# Side-chain swaps in a minibinder against a Streptomyces homing endonuclease domain protein

The target is a LAGLIDADG homing endonuclease domain-containing protein from Streptomyces.

Target sequence: MIDGDGSVGFTGKGCPFLGLATASTAIAAYVCDFGAETTGVERTVRRNARDGMYNVLWTNEAAQRLAAALYYPDCLALDRKRTAARSVAAWVRPESMRAAYTPRRWSPDEDRVLLSINSPTAAGEALGRTTQSCNLRLWRLRTGQVPLPA

Starting binder sequence: QSFSESEISELGIAIADEIASVLPENNFDFESKLDIIGLVEDFLSNFGGSKSDITEDDLDYLMEAFFDEFPDSLDDENFEKVFNAFKKVLQ

Backbone model:
Amino acid sequence: MIDGDGSVGFTGKGCPFLGLATASTAIAAYVCDFGAETTGVERTVRRNARDGMYNVLWTNEAAQRLAAALYYPDCLALDRKRTAARSVAAWVRPESMRAAYTPRRWSPDEDRVLLSINSPTAAGEALGRTTQSCNLRLWRLRTGQVPLPA
Amino acid sequence: QSFSESEISELGIAIADEIASVLPENNFDFESKLDIIGLVEDFLSNFGGSKSDITEDDLDYLMEAFFDEFPDSLDDENFEKVFNAFKKVLQ
């Protein structure tokens, strides 16, 4: 199973994780119960319809607690997993992860430019927005979820 | 009031599970789910309000981040499915 074993490490955004992929409903239930007991974070998982696998994932502080509980110093895990688990257990949430977020609202003027150009890539360049931001705004305009600008 | 660390973890995983459920043909493997979790947790960690403060503009930001990460999933049907997945979990 390509996704069929435990994993421990950091996401691309630097957030720690610990996870298990299993075809077994009983193992998935056991892992969720153990995780809830260990971390206080309850998980409900459902089977992936394509391959029948459960993916049980824990992140941040819950992953730390599980990593410490599962990959103790003398455990018989692979060296890479023990090292990754030690790094996860030692993780401290960086102050930068609490930096302010300010979303950009679309304006009627921006909507007019977007519709005039009618190319998400070219409109993105013109508006200082990503291509996907423009794709999504066009979708909302085309479907009537947002009124057309006057 | 900001999201607690436990809420961030729980919501990130819930969104990844829901998106995988609504886009089964995309076959989101373990690493893909981690990428979804990462973008959601980054958003929630930096969001200056509670769940009730999330607007459709915030959901559009999450949609942008998702489709930037998974451009092969881009089409109008998938826009609606992913939007509804974010709404279901975050609102």

All structures and binding effects here are computed rather than measured, and may be mistaken.

1. The first mutant carries D68E and L74I. Binder Asp68 grazes target Thr130 and Gln132, while Leu74, in a loop, rests against target Asn135. Computed binding is essentially unchanged, so the starting design remains the parent sequence. Glu68 stays peripheral, and Ile74 trades Asn135 for a faint touch on target Gln132.

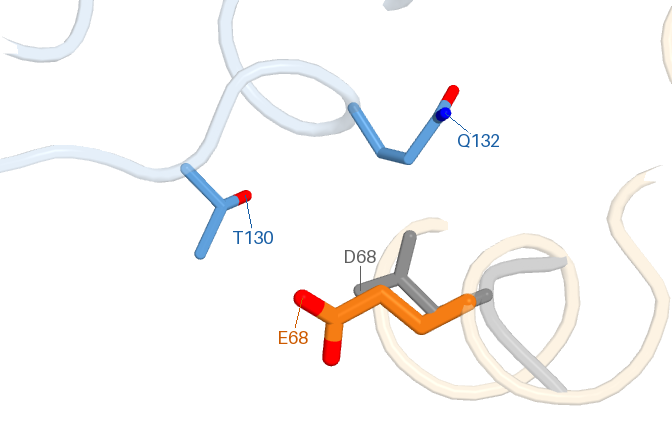
D68E beside target Thr130 and Gln132, with the old side chain gray, the new one orange and target residues blue. The close-ups each come from a single predicted structure, whose polar contacts are dashed; some don't hold up in repeat predictions, and the text doesn't count them.

2. Y61L, E64L and F79I replace side chains that meet, respectively, target Tyr101, Ser133 and the patch of Asn135, Leu136 and Trp139. Computed binding goes down sharply, and the parent sequence stays. The mutant cannot be placed reliably on the target. Lost aromatic surface is a possible cause, though no contacts confirm it.

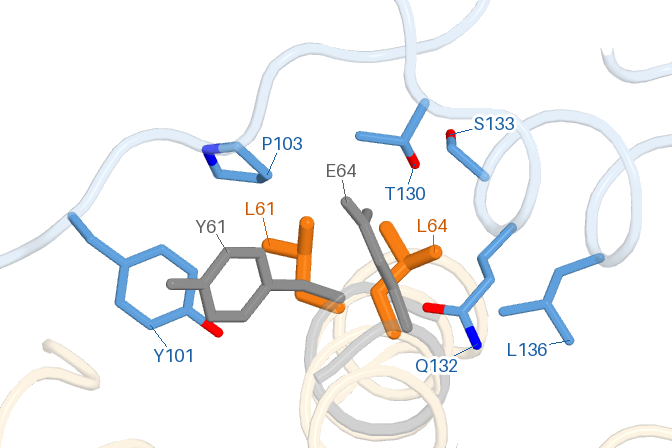
E64L and Y61L near target Tyr101, Thr130 and Ser133.

3. Next come E18K, L34F and D68F. Binder Glu18 has no lasting partner, Leu34 nestles against target Thr11, Phe17 and Leu57, and Asp68 skims target Thr130 and Gln132. The swaps are predicted to weaken binding and are dropped. No dependable pose emerges; phenylalanine may be too bulky for the site Leu34 fills.

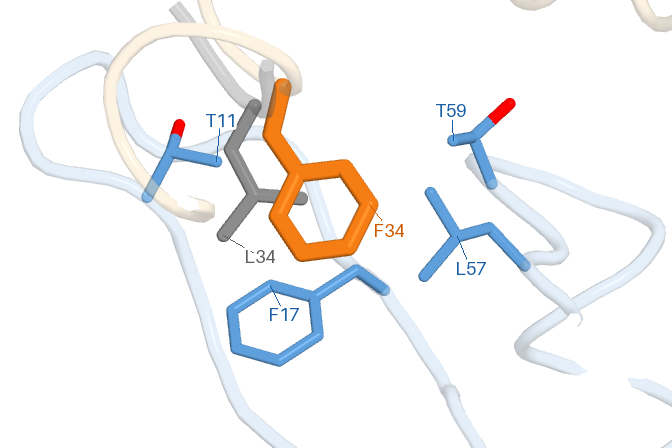
L34F among target Thr11, Phe17, Leu57 and Thr59.

4. G38I changes a helix 2 glycine with no steady contact, and E56M replaces a helix 3 glutamate paired with target Arg140. Computed binding goes up greatly, making this the parent sequence. Ile38 lies against target Cys15 and Thr59, Met56 leans on Arg140, and binder Glu10 gains a salt bridge to target Arg43. Isoleucine plausibly fills a gap and steadies the helix, but either swap could contribute.

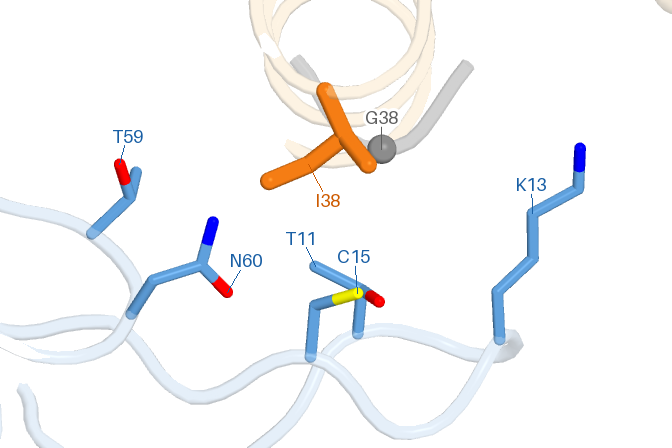
G38I with target Thr11, Lys13, Cys15 and Thr59.

5. D68Q alters an aspartate just reaching target Gln132, and F83Y a ring lying on target Trp139 and Arg140. The pair is predicted to be advantageous and is kept. Gln68 now presses against Gln132, Tyr83 retains the ring's partners, and binder Glu64 shifts its hydrogen bond from target Ser133 to Thr130. A longer, neutral side chain may suit position 68, although its effect is not isolated.

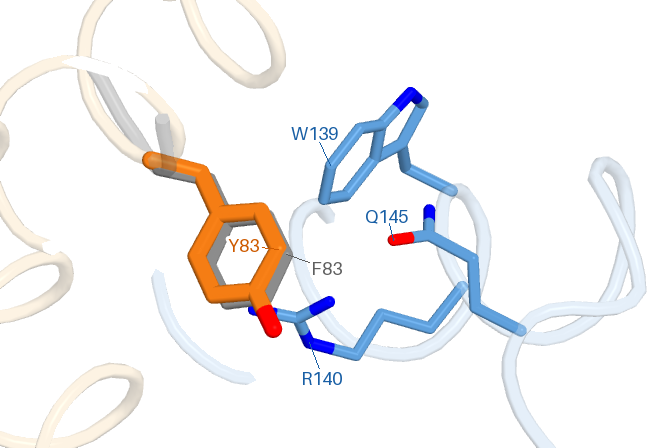
F83Y beside target Trp139, Arg140 and Gln145.

6. This mutant combines E10L, E41Q and F79D. Binder Glu10 forms salt bridges with target Arg43 and Arg46, Glu41 hydrogen-bonds to target Thr59, and Phe79 covers target Asn135, Leu136 and Trp139. The set is predicted to be very damaging and is discarded. Its pose is uncertain, but removing charge pairs and putting a carboxylate on a hydrophobic patch could both be costly.

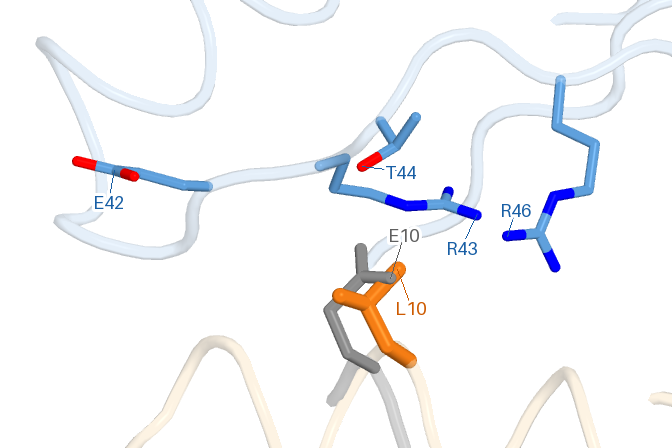
E10L near target Arg43, Thr44 and Arg46.

7. E5S, E31Q, D42E and M63I arrive together. Binder Glu5 and Asp42 pair with target Arg65 and Arg93, respectively; Glu31 hydrogen-bonds to the target's Gly12 backbone, and Met63 meets target Leu136. Computed binding goes down steeply, so none is kept. Ile63 still meets Leu136, but the other new residues make only glancing contacts, and binder Glu10 loses its salt bridges. Poorer charge pairing is a likely reason.

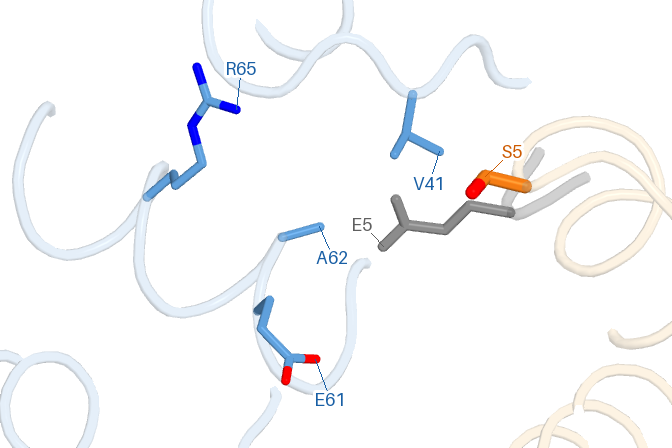
E5S with target Val41, Glu61 and Arg65.

8. D29S changes a loop residue with no regular partner, while D57E lengthens an acid paired with target Arg105. Both together are predicted to be tolerated, without gain, and the parent sequence stands. Ser29 stays free, and Glu57 touches Arg105 without the salt bridge, suggesting that this charge pair is dispensable.

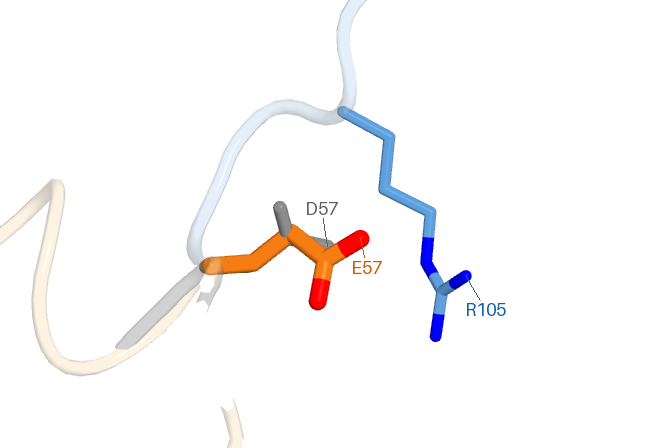
D57E beside target Arg105.

9. The swaps are E5K, F30Y, E31D and D35F. Binder Glu5 pairs with target Arg65, Phe30 sits on target Phe17 and Leu57, Glu31 bonds to target Gly12, and Asp35 brushes target Thr11 and Lys13. They are predicted to weaken binding greatly and are dropped. Tyr30 adds a hydrogen bond to target Ser7 and Phe35 meets Lys13, but Asp31 disengages and the salt bridges from binder positions 5 and 10 vanish. Those losses may outweigh the additions.

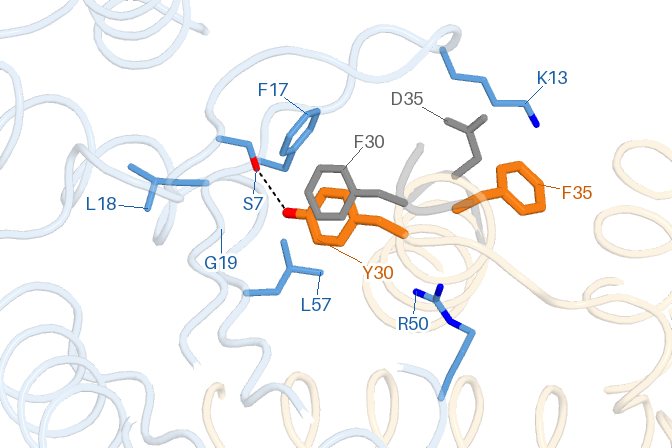
F30Y and D35F among target Ser7, Lys13, Phe17 and Leu57.

10. Consider N46Y, D60I, M63T and L74K. Binder Asn46 bonds to the target's Met97 backbone, Asp60 pairs with target Arg140, Met63 touches target Leu136, and Leu74 meets target Gln132 and Asn135. Computed binding goes far down, leaving the parent sequence in place. With no trustworthy pose, contacts cannot explain the result.

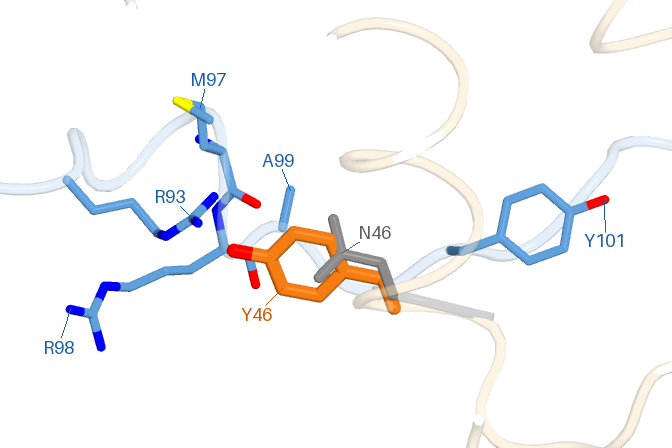
N46Y, overlaid on the earlier design's pose, near target Met97, Ala99 and Tyr101.

11. D29S returns alongside K33Y, S45E and D75N. Of the old residues, only Lys33 reaches the target, lightly, at Asn48. This mutant is predicted to strengthen binding and becomes the parent sequence. Tyr33 settles on target Leu57 and Glu45 forms a salt bridge with target Arg93, while Ser29 and Asn75 remain unengaged. The added contacts probably help because they sacrifice little.

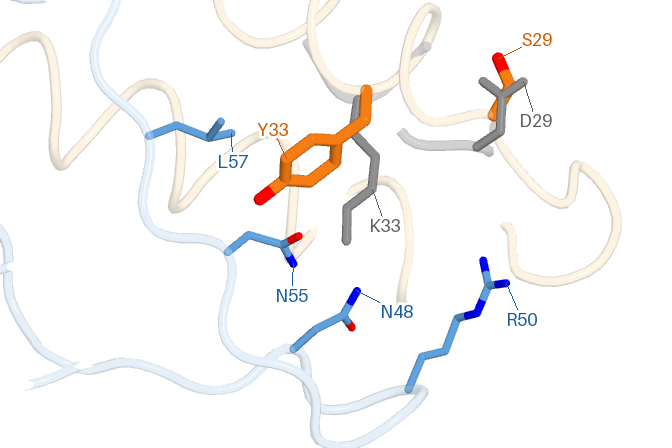
K33Y and D29S near target Asn48, Arg50, Asn55 and Leu57.

12. A20V, E31M and D42E follow. In the current parent sequence, Ala20 grazes target Arg50, Glu31 has no steady partner, and Asp42 skims target Met97. Computed binding goes up, and all are carried forward. Val20 and Glu42 sit more fully against those same partners, Met31 covers target Thr11 and Phe17, and binder Asp35 gains hydrogen bonds to target Thr11 and Gly12. Closer packing is the likely benefit. D42E also appears in mutant 7, so a group's outcome need not describe each member.

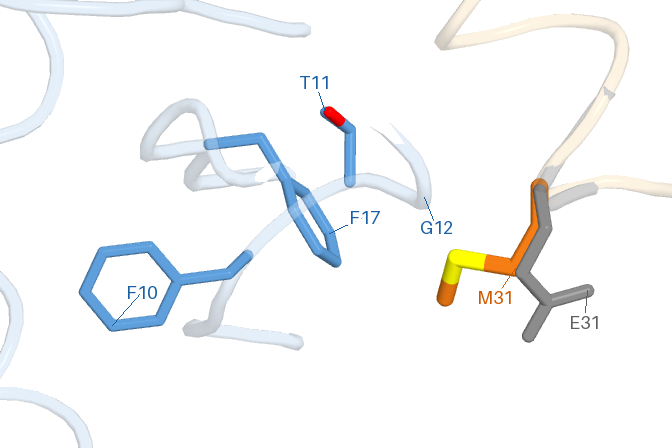
E31M with target Phe10, Thr11, Gly12 and Phe17.

13. This mutant carries E5H, S9E, D17H and E41Y. Binder Glu5 and Asp17 pair with target Arg65 and Arg46, Ser9 brushes target Val41, Arg43 and Leu57, and Glu41 bonds to target Thr59. The combination is predicted to be highly damaging and is set aside. Glu9 engages Arg43 and Thr59, and Tyr41 bonds to target Arg93, but neither histidine keeps its predecessor's salt bridge. The new contacts apparently do not compensate.

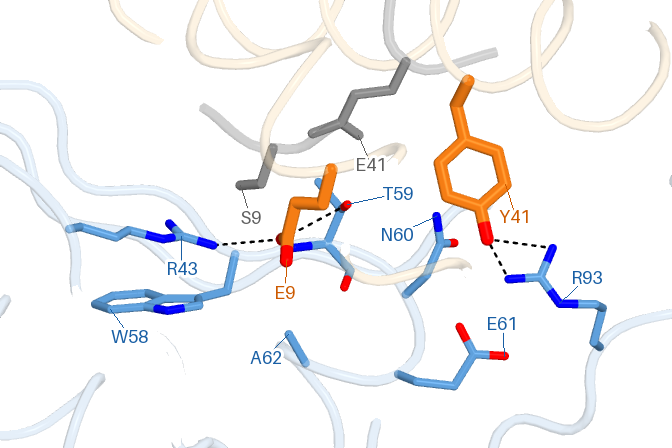
S9E and E41Y among target Arg43, Thr59, Asn60 and Arg93.

14. F47L, E64Y and F79K alter residues resting, respectively, on target Tyr101, on Thr130 and Ser133, and on Asn135, Leu136 and Trp139. Computed binding goes down heavily, and the parent sequence is retained. The new residues keep similar neighbors, and Lys79 hydrogen-bonds to Asn135, but the hydrogen bond to Thr130 is gone. Every mutant lacking Phe79 fares much worse, hinting that its ring matters, though it is never swapped alone.

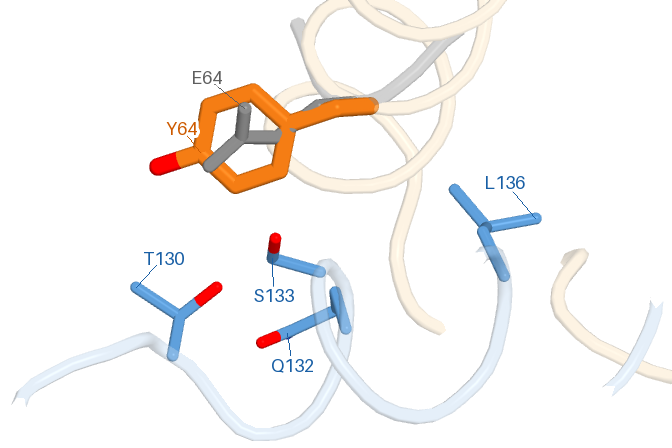
E64Y beside target Thr130, Gln132, Ser133 and Leu136.

15. Here the swaps are S21W, F30W, D60Y and E69Q. Binder Ser21 grazes target Ala49, Phe30 lies on target Phe17 and Leu57, and Asp60 and Glu69 pair with target Arg140 and Lys13. They are predicted to weaken binding and are not adopted. Trp21 meets Ala49, Trp30 leaves Phe17 for target Asn55, and Tyr60 reaches target Trp139 and Gln145. The extra aromatic surface may not repay the salt bridges lost at binder positions 60 and 69.

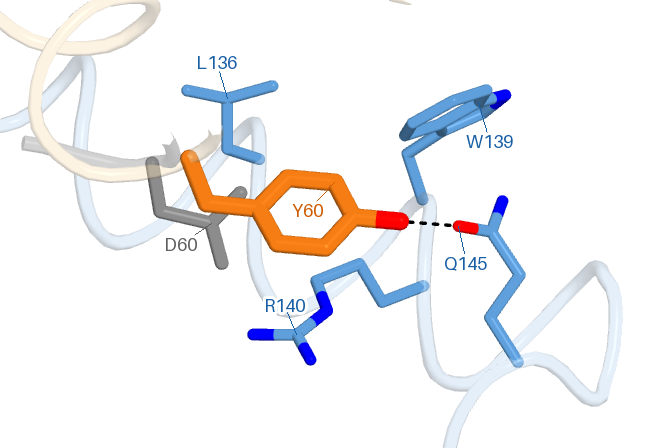
D60Y near target Leu136, Trp139, Arg140 and Gln145.

The best design overall is mutant 12, with computed binding far above that of the start. It carries A20V, D29S, E31M, K33Y, G38I, D42E, S45E, E56M, D68Q, D75N and F83Y.

Final binder sequence: QSFSESEISELGIAIADEIVSVLPENNFSFMSYLDIIILVEEFLENFGGSKSDITMDDLDYLMEAFFQEFPDSLNDENFEKVYNAFKKVLQ

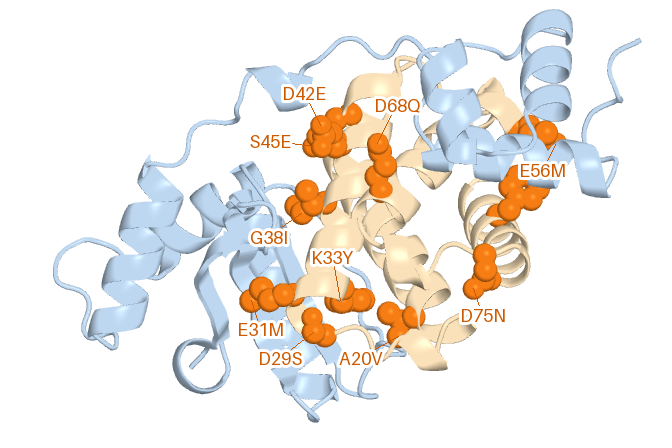
The final complex, with the target pale blue, the binder pale orange and side chains that differ from the start as orange spheres.

The predictions favor hydrophobic cover over two target regions, though grouped swaps leave each position's role an inference. The target strands bearing Thr11, Cys15, Phe17, Leu57 and Thr59 suit binder Phe30, Met31, Tyr33, Leu34 and Ile38. The target helix bearing Leu136, Trp139 and Arg140 suits methionines at binder positions 56 and 63 and aromatic rings at 79 and 83. Elsewhere, binder Phe43, Phe47 and Tyr61 gather around target Tyr101.

Around these patches, the predictions favor acids at binder positions 5, 10, 17, 45, 60 and 69, facing the target's arginines and Lys13, and hydrogen-bonding glutamates at 41 and 64. They favor building out positions that make little contact, and disfavor placing charge at position 79, enlarging the already seated Phe30 or Leu34, or giving up several salt bridges at once.